Designing an antibody against a bacterial single-stranded DNA-binding protein

The target is a bacterial protein listed as binding single-stranded DNA, and this sequence may be just one domain of it: MIDVNKLLEEAIRETENLKEGEVFLVRDLFKGYMWNRIAVNERLLLGILFLNYVHTNKGCLQAIEKTSSHQQKYKKTQRY

The site is mostly helical. One stretch offers Leu8, Glu9, Ile12, Arg13 and Glu16, while another runs from Ile48 through His55 into a loop bearing Lys58.

The binder is an antibody Fv, which starts as: VH: EVQLVQSGAEVKKPGASVKVSCKASGYTYRYALVYWVRQAPGQGLEWIGEIKLPNGGTNFNEKFKSRATLTVDTSTSTAYLELSSLRSEDTAVYYCARVFVETYWGQGTLVTVSS VL: DIQMTQSPSSLSASVGDRVTITCKASQNVGLALAWFQQKPGKAPKGLIYSAFVLQSGVPSRFSGSGSGTDFTLTISSLQPEDFATYYCQQLYGNPLTFGQGTKVEIK

Numbering is sequential along each chain. Binder residues are labelled heavy or light, and unlabelled residues are the target's. All structures and binding effects here are model predictions, so experiments might disagree. Each candidate is built on, and compared with, the best so far, called the working design.

1. Light Y49F leaves predicted binding unchanged. Either ring rests on Leu49, so the hydroxyl of this framework tyrosine seems dispensable here. Elsewhere, heavy Tyr27 gains contact with Lys6 while light Leu31 loses Ile48 and Asn52. The starting sequence stays.

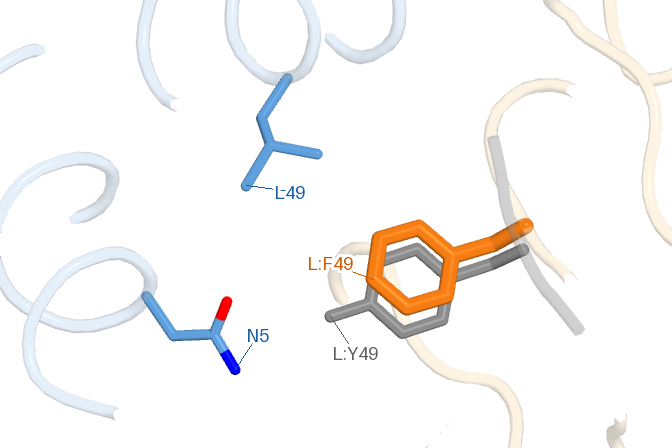
Light Y49F near Asn5 and Leu49, with the old side chain gray, the new one orange and target residues blue. These views use one predicted model apiece and draw its polar contacts as dashes; some don't hold up in repeat predictions, and the text doesn't count them.

2. Heavy Y31V with light V53A makes the antibody far less likely to bind, by the model, which cannot place it confidently. Heavy Tyr31, in CDR-H1, lay against Ile12, Arg13 and Glu16 and hydrogen-bonded to Glu16, whereas light Val53 only grazed Leu45. Losing the tyrosine is the likelier cause, though neither replacement is tested alone.

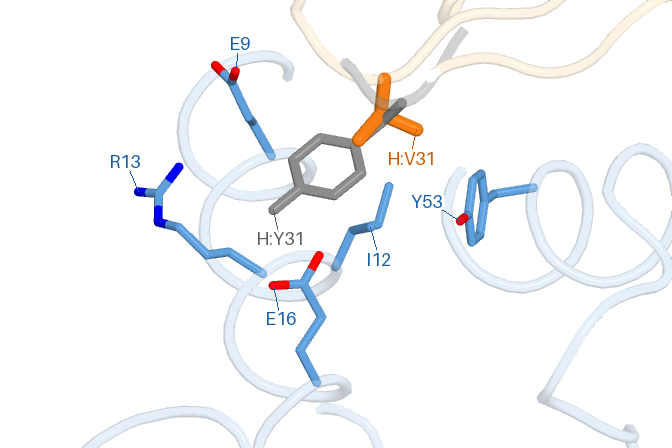
Heavy Y31V beside Glu9, Ile12, Arg13, Glu16 and Tyr53.

3. With light Y92F, predicted binding is about the same. The CDR-L3 ring still meets His55, and losing a backbone hydrogen bond to Lys58 has no evident cost. The working design keeps its tyrosine.

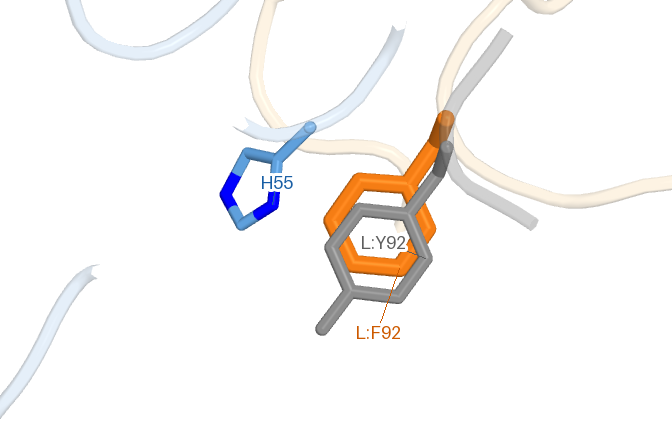
Light Y92F beside His55.

4. Pairing heavy L33Q with heavy V101Y sharply reduces predicted binding, and no reliable pose emerges. Heavy Leu33 only brushed Thr56 and Asn57, while heavy Val101, in CDR-H3, sat against Leu49. Tyrosine may be too bulky there, but the glutamine could share the blame.

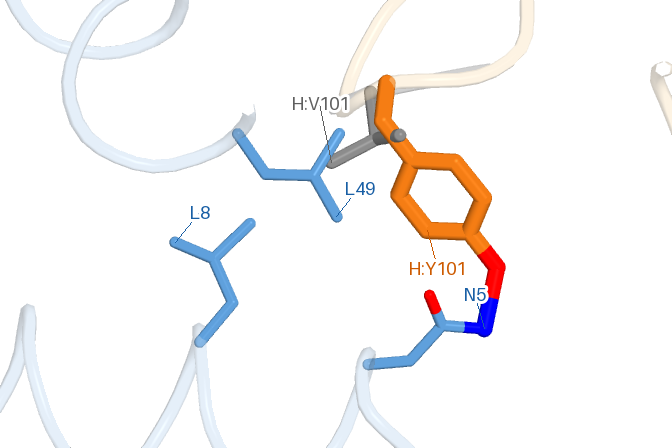
Heavy V101Y near Asn5, Leu8 and Leu49.

5. Heavy Y31W plus heavy L33Q is less likely to bind, by the model. Tryptophan preserves the packing on Ile12, Arg13 and Glu16 and the hydrogen bond, and glutamine stays as marginal as leucine. Light Leu31 loses Ile48 and Asn52, but that also happens harmlessly in candidate 1, so the contacts leave the drop unexplained.

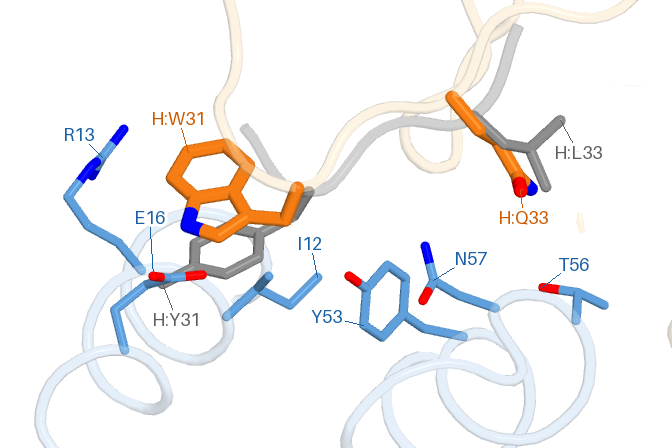
Heavy Y31W and L33Q near Ile12, Arg13, Glu16, Thr56 and Asn57, with the old binder laid onto the new pose.

6. Predicted binding holds level with heavy P54R. This CDR-H2 proline had no steady contact, and arginine forms a salt bridge with Glu16. Heavy Arg30 already pairs with that carboxylate, so another positive charge may add little. Proline stays.

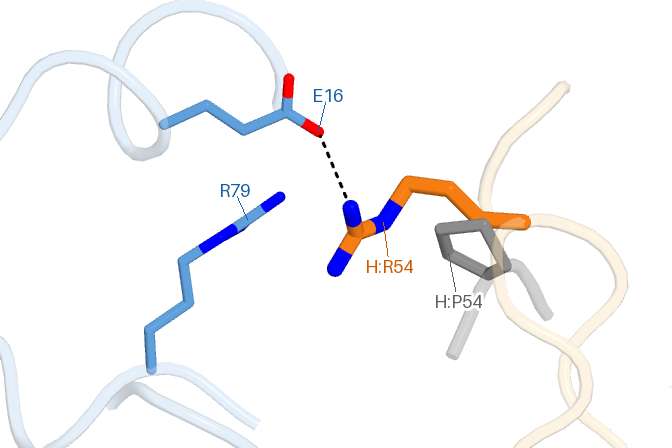
Heavy P54R near Glu16 and Arg79.

7. Light G93D improves predicted binding and enters the working design. Glycine hardly reached Lys58, whereas aspartate forms a salt bridge with it, although light Tyr92 loses its backbone hydrogen bond there. The charge pair may help, or simply replacing a flexible glycine may steady CDR-L3.

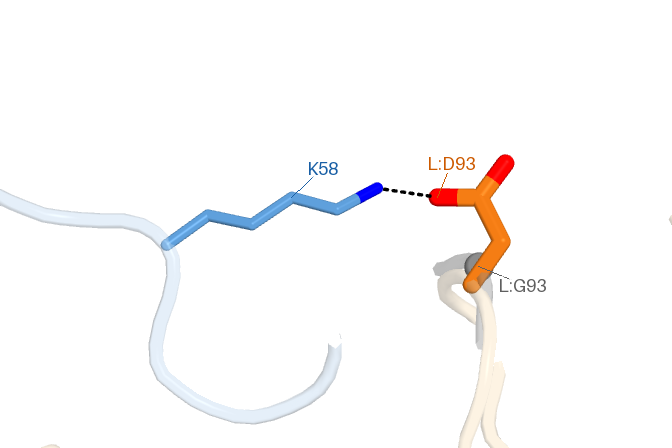
Light G93D beside Lys58.

8. Heavy R30V together with light F52Y leaves the antibody much less likely to bind, by the model. Valine hydrogen-bonds to Glu9 through the backbone but gives up arginine's salt bridge to Glu16, and heavy Tyr31 slips off Arg13 and Glu16. Either light-chain ring rests on Ile48. The arginine therefore looks like the costlier loss, despite its closeness to the like-charged Arg13.

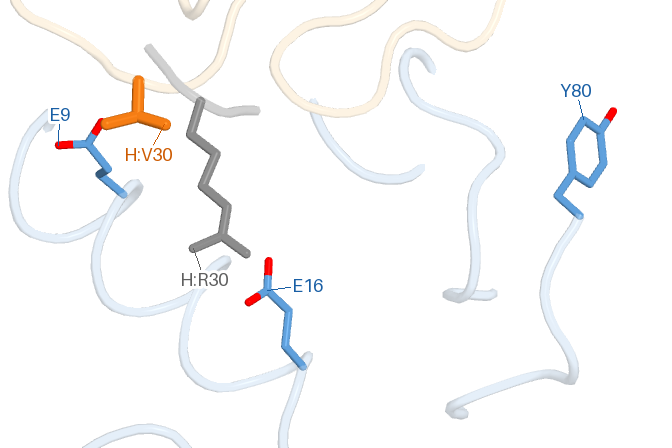
Heavy R30V near Glu9, Glu16 and Tyr80.

9. Heavy F100M reduces predicted binding. The CDR-H3 phenylalanine contacts Leu8, Glu9, Ile12 and Tyr53, while methionine keeps only Glu9 and Ile12. A broad ring probably fills this largely hydrophobic patch better than a slim, flexible chain.

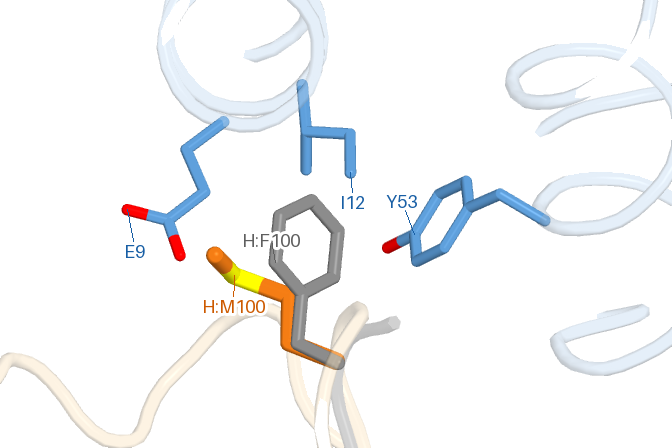
Heavy F100M near Glu9, Ile12 and Tyr53, with the old binder laid onto the new pose.

10. Light G30K is more likely to bind, by the model, and is carried forward. Glycine made no steady contact, but lysine reaches from CDR-L1 to lie against His55, plausibly extending the interface. The heavy chain also adjusts, gaining contacts with Lys6 and Glu9 while losing some with Leu49, Tyr53 and Asn57.

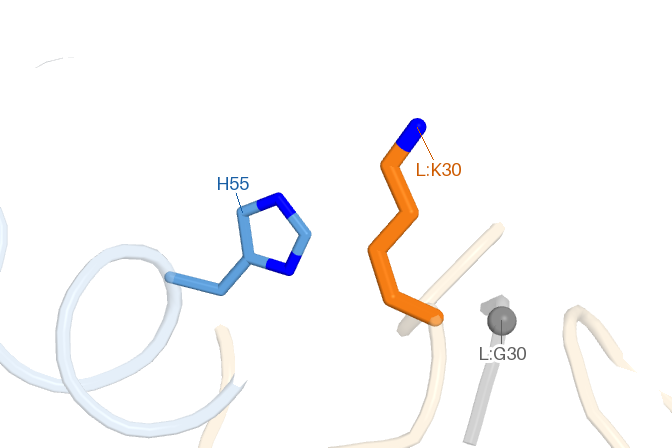
Light G30K beside His55.

11. With heavy P54H, predicted binding is reduced. Neither residue steadily touches the target, yet heavy Phe100 loses Tyr53. The effect may be indirect, and since arginine is tolerated here, losing proline is not a sufficient explanation.

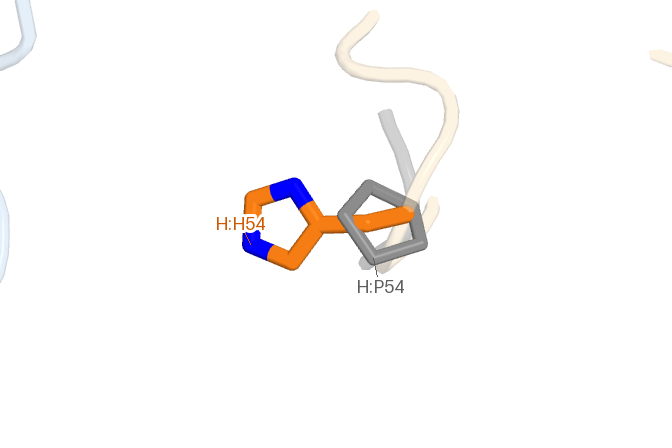
Heavy P54H, with no target residue close enough to draw.

12. Heavy L33K and heavy V101T together improve predicted binding, and both join the working design. Lysine hydrogen-bonds to the backbone of Thr56, where leucine had no steady contact. Threonine keeps the packing on Asn5 that valine now makes and adds a hydrogen bond, using a hydroxyl on a similarly sized side chain. Either or both could supply the gain.

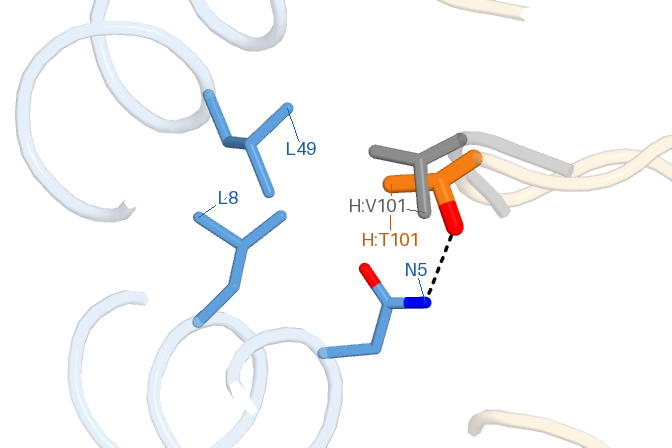
Heavy V101T near Asn5, Leu8 and Leu49.

13. Light S50G makes no real difference to predicted binding. The CDR-L2 serine hydrogen-bonds to Asn52, which glycine scarcely touches, so that bond seems to contribute little. Serine is retained.

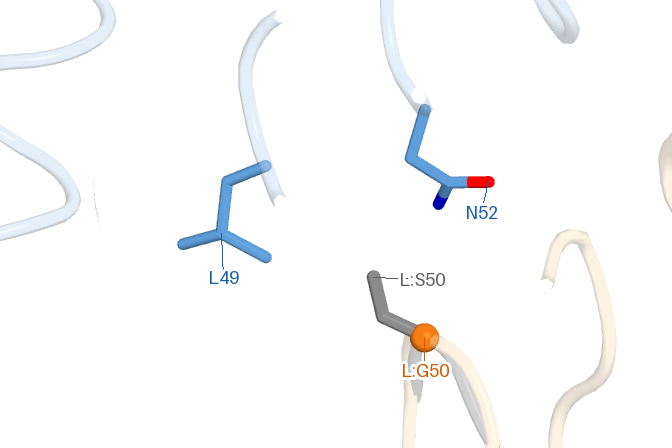
Light S50G near Leu49 and Asn52.

14. Predicted binding falls steeply with heavy K33Y and light Y49L. The new tyrosine only skims Thr56, losing lysine's hydrogen bond. Leucine drops the bond that light Tyr49 now makes to Asn5 and just brushes Asn52. Other contacts with Leu45, Asn52 and Tyr53 also go, suggesting a wider disturbance that cannot be assigned to one replacement.

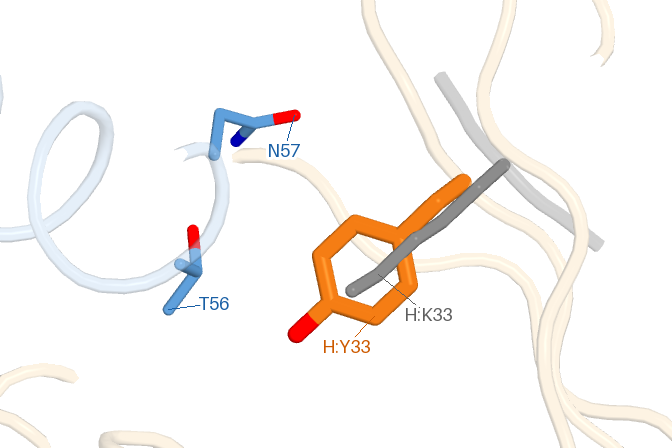
Heavy K33Y near Thr56 and Asn57.

15. Light Y49F combined with light Y92N is less likely to bind, by the model. Phenylalanine trades the Asn5 hydrogen bond for contact with Leu49. Asparagine keeps the backbone bond to Lys58 but loses the ring's packing on His55 and Lys58. Y49F was neutral earlier, which points toward the lost ring, though light Tyr49 has since changed partners.

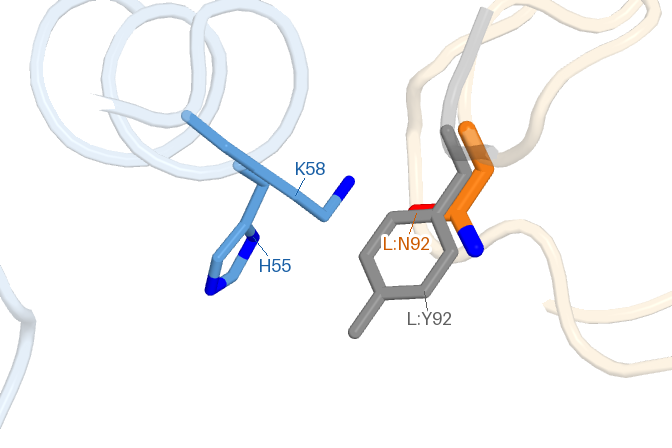
Light Y92N near His55 and Lys58.

16. Light D93S leaves predicted binding essentially unchanged, and aspartate stays. In the current pose, both side chains only graze Lys58. This suggests that the salt bridge from candidate 7 is not essential and that a small polar residue suffices.

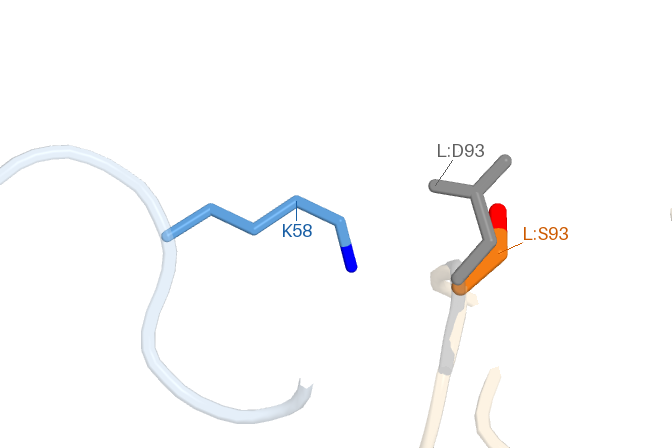
Light D93S beside Lys58.

17. Light L31Y reduces predicted binding. Leucine only brushes Ile48 and Asn52, whereas tyrosine packs on Ile48 and gains a backbone hydrogen bond to Asn52. Light Asp93 regains its salt bridge too, but light Ala32 and light Tyr92 lose backbone bonds to Asn52 and Lys58. The larger ring may displace its neighbours.

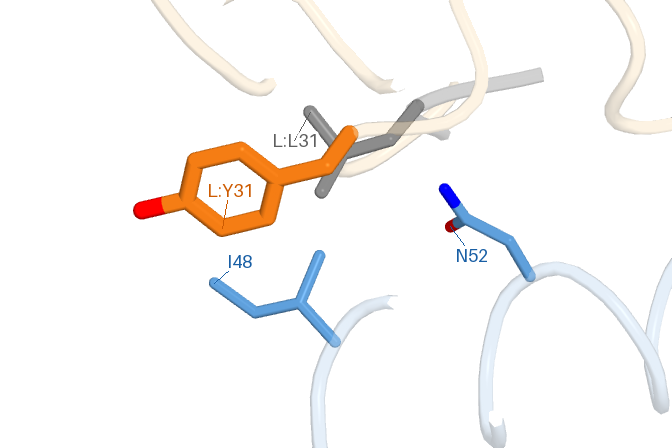
Light L31Y near Ile48 and Asn52.

The best design overall is candidate 12, carrying light G93D, light G30K, heavy L33K and heavy V101T. By the model, it is far more likely to bind than the start, and its interface is confidently predicted.

Its sequence is: VH: EVQLVQSGAEVKKPGASVKVSCKASGYTYRYAKVYWVRQAPGQGLEWIGEIKLPNGGTNFNEKFKSRATLTVDTSTSTAYLELSSLRSEDTAVYYCARVFTETYWGQGTLVTVSS VL: DIQMTQSPSSLSASVGDRVTITCKASQNVKLALAWFQQKPGKAPKGLIYSAFVLQSGVPSRFSGSGSGTDFTLTISSLQPEDFATYYCQQLYDNPLTFGQGTKVEIK

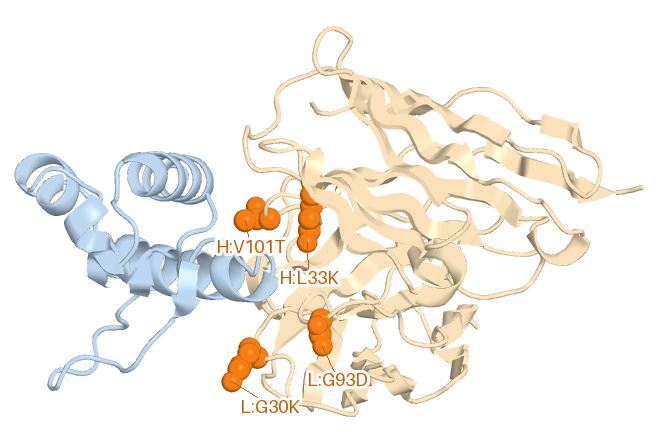
The final complex, with the target pale blue, the binder pale orange and side chains that differ from the start as orange spheres.

The predictions favor a heavy chain anchored on the helix from Leu8 to Glu16. That means phenylalanine at heavy 100 over the hydrophobic patch and, judging from paired replacements, tyrosine at heavy 31 and arginine at heavy 30 engaging Glu16. They also favor lysine at heavy 33 together with threonine at heavy 101, offering hydrogen bonds to Thr56 and Asn5.

On the light chain, the model prefers lysine at 30 and an aromatic ring at 92 against His55, with a small polar residue at 93 near Lys58. Light Tyr49 and Phe52 cover Asn5, Leu45 and Ile48, while the hydroxyl of light Ser50 appears optional.

The predictions argue against removing the anchoring rings or the arginine, against tyrosine at light 31 and histidine at heavy 54, and more tentatively against bulky rings at heavy 33 or 101. A new contact does not by itself improve predicted binding, so judge it alongside what its neighbours lose.